# Variants of a minibinder against Transport and Golgi organization protein 2

The binder covered an exposed β-strand of Transport and Golgi organization protein 2, together with two lysines on a nearby helix. Its third strand paired with the target strand through backbone hydrogen bonds, with side chains from its loops, second strand and second helix lying alongside. All structures and outcomes here were computed, so experiments might show something different.

Target sequence: MWCGYFHDKTQGNMCTVTFIPLGNKILLTSNRDEKAVRKQAISPAVTAYNSANLLFPKDAEAGGTWIGASDTGTIMVLLNGGFIKHEPAAEYRKSRGLVFLDVLSETKALPSFKKTNLLGIEPFTLVIWEDGKLYECRWSGEEKYIREMDITQPHIWSSVTLYTSAIIQKREQWFKNWLDVHPQPSITDIRKFHLFGGEGDSENDICMNRNNAMFTVSITSIECNRQQAIMYYEDLINQNKTEATLTFVQEQPVA

Starting binder sequence: MKITEEDIKKLAYEKGYDATFELDDFGYEIKLTPRDSSNRNFFIIIAKDYEIFLERVYEFVERLK

Co-folded model of the target and the binder:
Amino acid sequence: MWCGYFHDKTQGNMCTVTFIPLGNKILLTSNRDEKAVRKQAISPAVTAYNSANLLFPKDAEAGGTWIGASDTGTIMVLLNGGFIKHEPAAEYRKSRGLVFLDVLSETKALPSFKKTNLLGIEPFTLVIWEDGKLYECRWSGEEKYIREMDITQPHIWSSVTLYTSAIIQKREQWFKNWLDVHPQPSITDIRKFHLFGGEGDSENDICMNRNNAMFTVSITSIECNRQQAIMYYEDLINQNKTEATLTFVQEQPVA
Amino acid sequence: MKITEEDIKKLAYEKGYDATFELDDFGYEIKLTPRDSSNRNFFIIIAKDYEIFLERVYEFVERLK
């Protein structure tokens, strides 16, 4: 008898991220997937953190976040995992959501990510919009990988801790097909993709539900232009929508 | 296990990339810059251990399209 314990249950902070360039603005949207037992997040607010003003929803348990904006013009989104589904350690030095806030609160997030000591931090991916450029930053648990993305194209990311390579490829195809009929999507349009994208397979659709044990609890969109970030936060559990704005201290480049 | 920076530069070149190596206070770094100006994808890899760094970079460059 071969009985492998396959541990695929990881803490899901974030399962899906999309980037849409629209000329005078960009849209970054994420689904947060969580265990049923986790406390509800605190709605987005502008908070002084270190030397910056940040806009983010707050993880009520760990005190960090998974998506946010800095008044210096940086937008950031977190996904669990690096390149592969890792085996969780018994303990970590600090939560990824708190590392997120440390990085976002610096003058420039990309240099901060490069310099931050991440040993003892669980693997993660950051999507960073900064200075008119888009970066995918992965912490593997041992190495940092930074890729500058083509900002003239839309992009989608899926968490490697929640989805197999085959499912990730399907999700990429769903997004591509959706874009073919939505060449200039609005916030309302991309929200619908994040709610209804997929094939009717609740375990792997964009809005995910795995036996009511882990499921998509919120959708957050950031619309970022030269002057400000506007965060649209939808709590799917309480059916609440909130909106908050962060004005940049200096005008920023756009796509 | 005898991967060198020169081996990586050579492989990167065959893949269409220039490779630049740096060392700073936070680790060993390579920047992979596409030679074709229409390709806008840059890659940076950073690690603390030099031999592991060279192995991981070589594996990454092998997978580049």

The binder had 65 residues, so every residue numbered above 100 belongs to the target. Each design was compared with the working design, the best one so far, which was initially the starting sequence.

## 1. I46N

Binder I46, in the third strand, lay against target K114 and K144 and shared a backbone hydrogen bond with K144. With asparagine in its place, predicted affinity fell sharply. No reliable pose emerged. Lysine side chains have long hydrocarbon stems, which probably suited isoleucine better than a small polar amide.

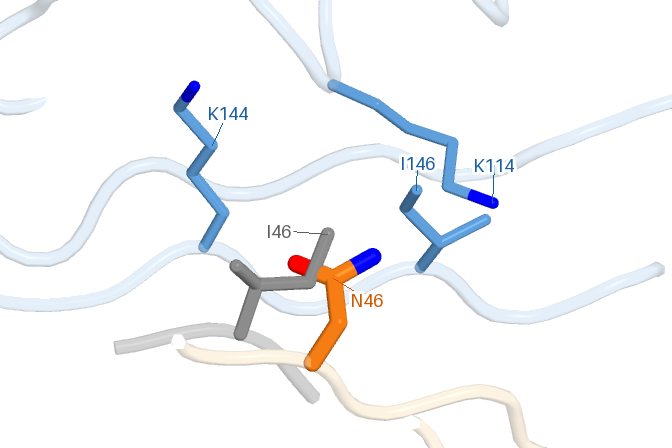
I46N with target K114, K144 and I146, showing the old side chain in gray, the new one in orange and target residues in blue. The close-ups each come from a single predicted structure, whose polar contacts are dashed; the description keeps to bonds found in a majority of the models.

## 2. F42E

F42, in the loop before the binder's third strand, rested on target E148 and hydrogen-bonded to its backbone. The glutamate variant scored below the working design and could not be placed with confidence. The mutation likely traded a broad packing surface for repulsion between two acids.

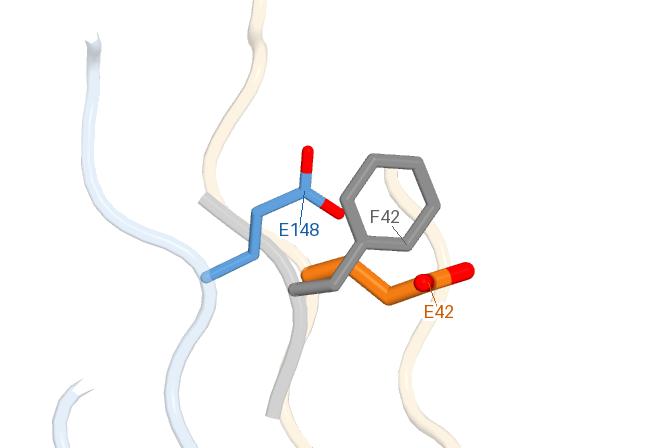
F42E beside target E148.

## 3. I46D

Aspartate replaced the binder isoleucine that touched target K114 and K144. This design was predicted to bind far worse, and its position on the target was uncertain. An acid might seem a natural partner for two lysines, but any attraction apparently failed to make up for the lost nonpolar packing.

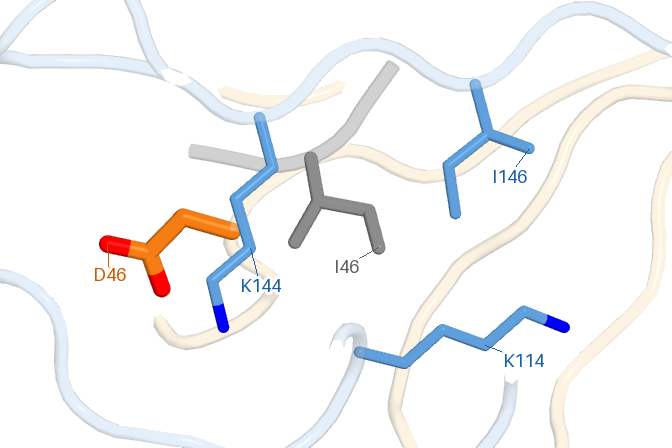
I46D among target K114, K144 and I146.

## 4. F26R, F42Y and R56N

Three binder contacts were altered together: loop residue F26 on target K115, F42 on E148, and R56 of the second helix, which packed against E143 and formed a salt bridge with it. Predicted affinity fell, and no dependable structure resulted. Placing arginine near a lysine or removing the salt bridge could have hurt, but the mutations' effects could not be separated.

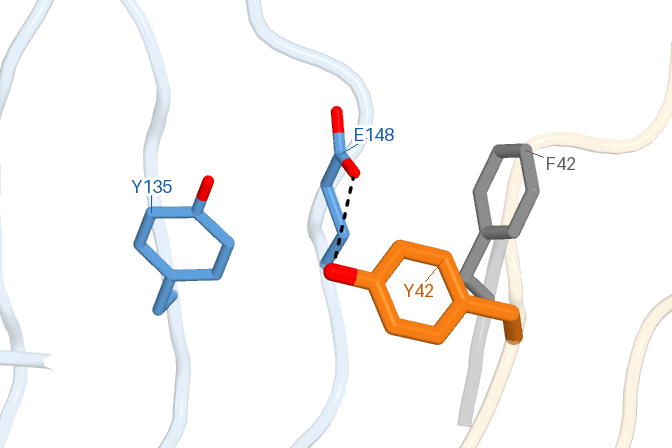
F42Y with target Y135 and E148.

## 5. I45Q

Binder I45, in the pairing strand, leaned on the ring of target Y145. The design with glutamine there was predicted to bind worse. Its contacts could not be established, though a flexible polar side chain would plausibly cover the ring less well and support the strand less than a β-branched one.

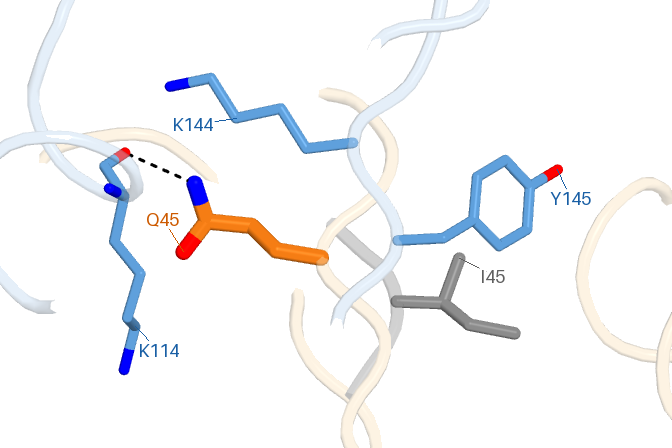
I45Q near target K114, K144 and Y145.

## 6. I46Y

Tyrosine put an aromatic ring where binder I46 had met target K114 and K144. The design scored far below the working design, with no convincing pose. Tyrosine offers ample packing surface, so the result suggested that side-chain shape mattered here as well as polarity.

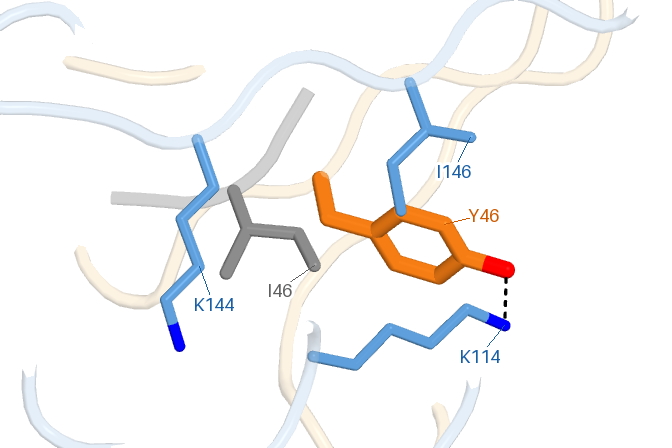
I46Y alongside target K114, K144 and I146.

## 7. I45E

Binder I45, the packing partner of target Y145, became glutamate. Predicted affinity fell steeply, and the complex was left poorly defined. The loss exceeded that with the similarly sized glutamine, suggesting an added cost for negative charge, perhaps from partial burial against the ring.

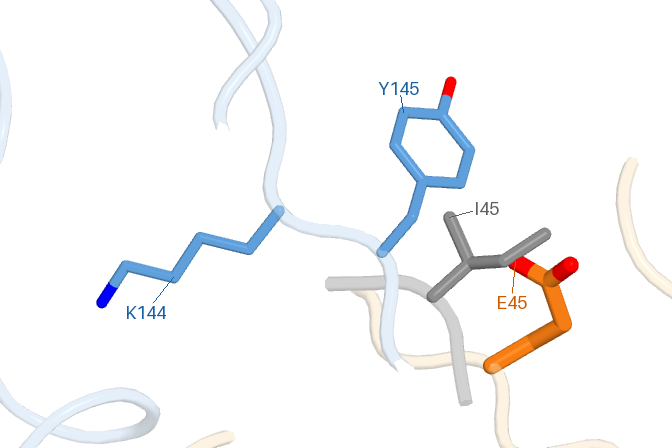
I45E next to target K144 and Y145.

## 8. I46T

Threonine kept the β-branching of binder I46 but offered target K114 and K144 a smaller, more polar side chain. The result was a large fall in predicted affinity, without a trustworthy pose. Branching alone seemed insufficient. Together, the four substitutions pointed to a need for isoleucine's combination of size, shape and hydrophobicity.

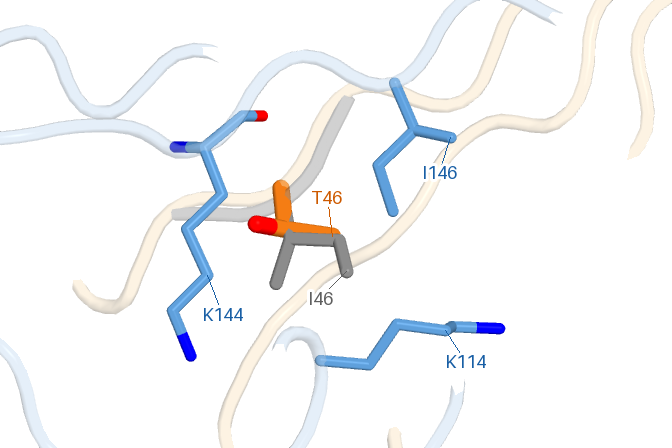
I46T laid onto the earlier design's pose, with target K114, K144 and I146.

## 9. R40H

Binder loop residue R40, which only grazed target E148 and D150, was changed to histidine. The design scored about level with the working design and was not retained. H40 still brushed E148, so one marginal contact appeared to have replaced another.

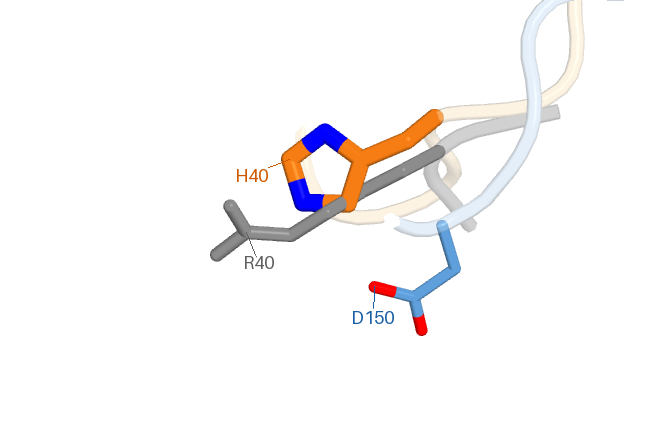
R40H near target D150.

## 10. R40N, F43H and A47E

This design changed the lightly engaged R40 and two residues of the binder's pairing strand: F43, which lay on target R147, and A47, which lay on E143. It was predicted to bind worse, and its placement was unresolved. Glutamate may have repelled E143, and histidine may have covered the arginine less well, but neither was tested alone.

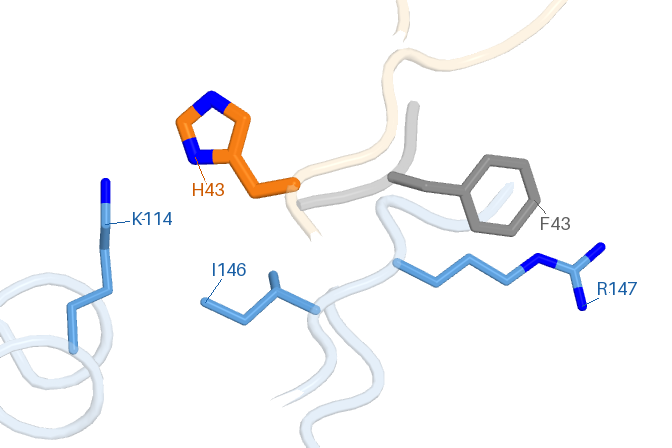
F43H superimposed on the earlier design's pose, with target K114, I146 and R147.

## 11. F26L

Leucine replaced binder F26, the loop residue resting against target K115. Predicted affinity was essentially unchanged, and the starting sequence remained the working design. L26 kept the K115 contact, implying that an aliphatic side chain could cover this lysine about as well as a phenyl ring.

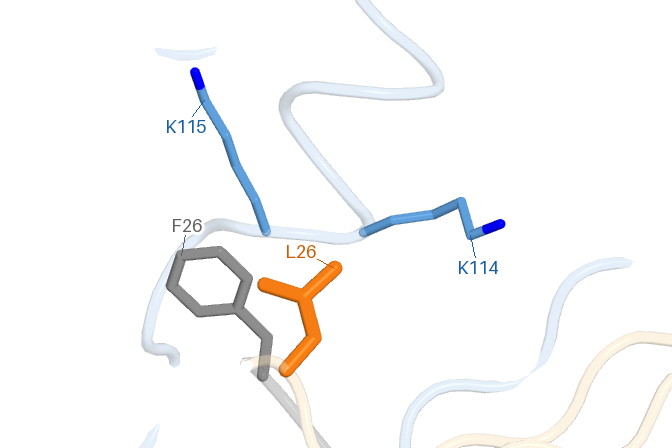
F26L beside target K114 and K115.

## 12. F26Y

This mutation added a hydroxyl to the binder ring that met target K115. Predicted affinity rose sharply, and the variant became the working design. Y26 packed against both K114 and K115, although binder N41 lost its hydrogen bond to target R147. The longer, polar-tipped side chain probably helped by spanning both lysines, which neither phenylalanine nor leucine had done.

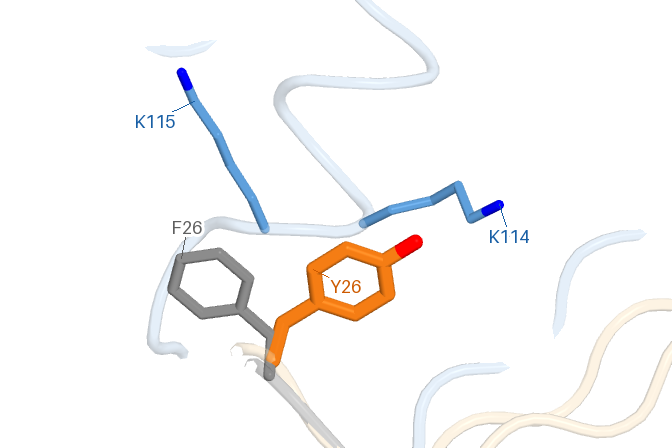
F26Y beside target K114 and K115.

## 13. D24Y, I30V and R56K

Binder D24 and I30, in the first and second strands, had no persistent target contact. In the working design, R56 formed salt bridges with target E142 and E143 and packed against E143. The triple mutant scored far above that design, and all three mutations were carried forward with F26Y.

K56 kept the packing but neither salt bridge, while Y24 and V30 stayed off the target. Elsewhere, binder N41 regained its hydrogen bond to R147, and I44 and I46 gained packing against K114 and K144, respectively. The mutations may have seated the pairing strand better, but their own contacts did not explain the gain, and none could be credited individually.

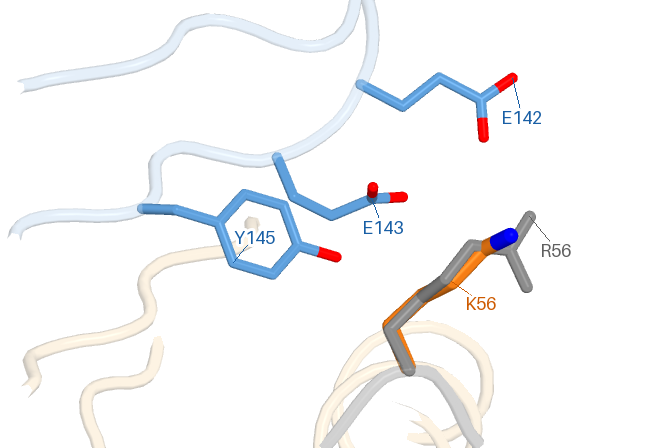
R56K with target E142, E143 and Y145.

## 14. Y26D, R40P and R63Q

Binder Y26 covered target K114 and K115, R40 now formed a salt bridge with D150, and R63 in the second helix made no lasting contact. With all three mutated, the design was predicted to bind far worse and was dropped.

D26 only skimmed K115, and P40 scarcely reached E148. The hydrogen bond from N41 to R147 disappeared, while binder K48 gained packing against target L119. Losing the ring over the lysines was a plausible cause, though proline could also have distorted its loop, and the effects were not separated.

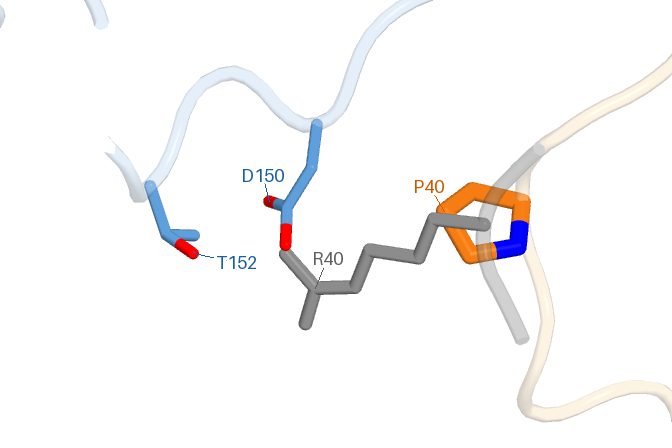
R40P near target D150 and T152.

## 15. I52V

I52, in the binder's second helix, made only glancing contact with target E142 and E143. Shortening it to valine left predicted affinity about the same, so isoleucine stayed. V52 still lightly touched E143, and the missing methyl group had probably contributed little.

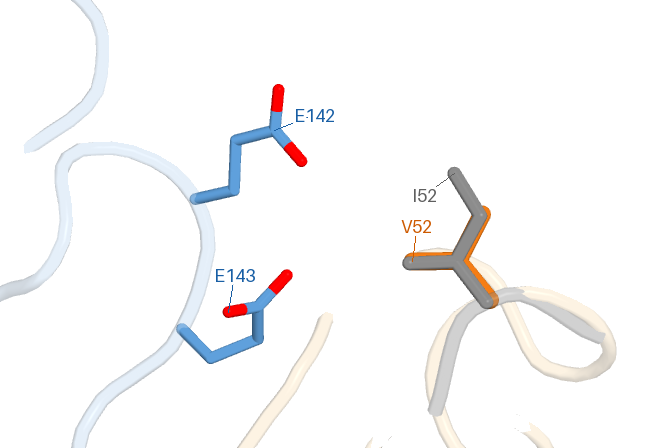
I52V with target E142 and E143.

## 16. N39G

Glycine replaced binder N39, a loop residue with no stable target contact. Predicted affinity rose, and this became the working design. G39 itself hardly touched target E148, but N41 gained a backbone hydrogen bond to that residue. The R40 salt bridge to D150, the N41 hydrogen bond to R147 and the I46 packing against K144 were lost. Glycine's backbone freedom may have let the loop settle toward E148.

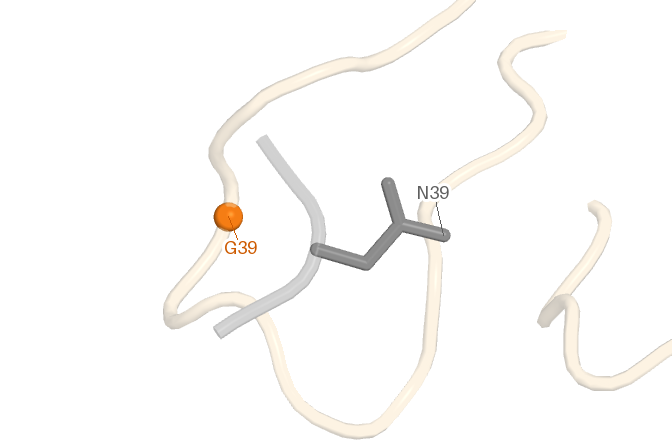
N39G, with the old binder laid onto the new pose and no target residue close enough to be drawn.

## The best design and what the target favored

The best design overall carried D24Y, F26Y, I30V, N39G and R56K. It was predicted to bind far better than the starting sequence, and its interface was modelled with confidence.

Final binder sequence: MKITEEDIKKLAYEKGYDATFELYDYGYEVKLTPRDSSGRNFFIIIAKDYEIFLEKVYEFVERLK

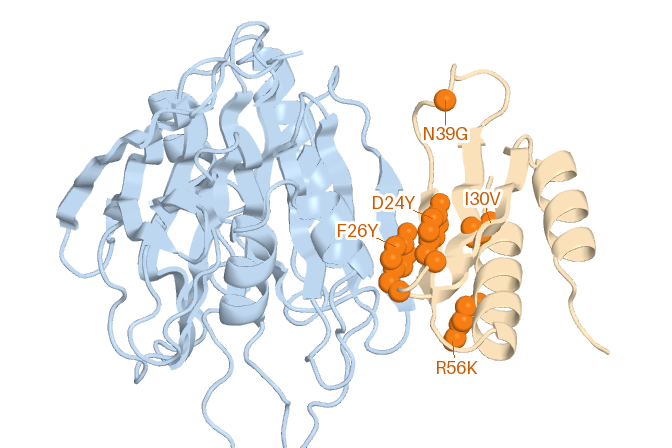
The whole final complex, with the target in pale blue, the binder in pale orange and side chains that differ from the start as orange spheres.

The predictions favored a nonpolar binder segment running along the target strand, with the backbones of F42, I44 and I46 hydrogen-bonded to target E148, I146 and K144. Isoleucine was preferred at position 46, against K114, and at 45, against Y145, and phenylalanine at 42, against Y135 and E148. F43 on R147, A47 on E143, F60 on Y145 and the E29 salt bridge to K114 also persisted, although none was tested alone.

Around this core, the predictions favored tyrosine at binder position 26, spanning target K114 and K115, and glycine at 39, in the loop beside E148. Lysine at 56 was supported only in combination with Y24 and V30, while positions 40 and 52 tolerated histidine and valine, respectively. The predictions argued against polar or acidic residues at 45 and 46, a bulky ring at 46 and an acid at 42. Despite its many charges, this surface appeared to reward strand pairing and well-fitted packing more than additional salt bridges.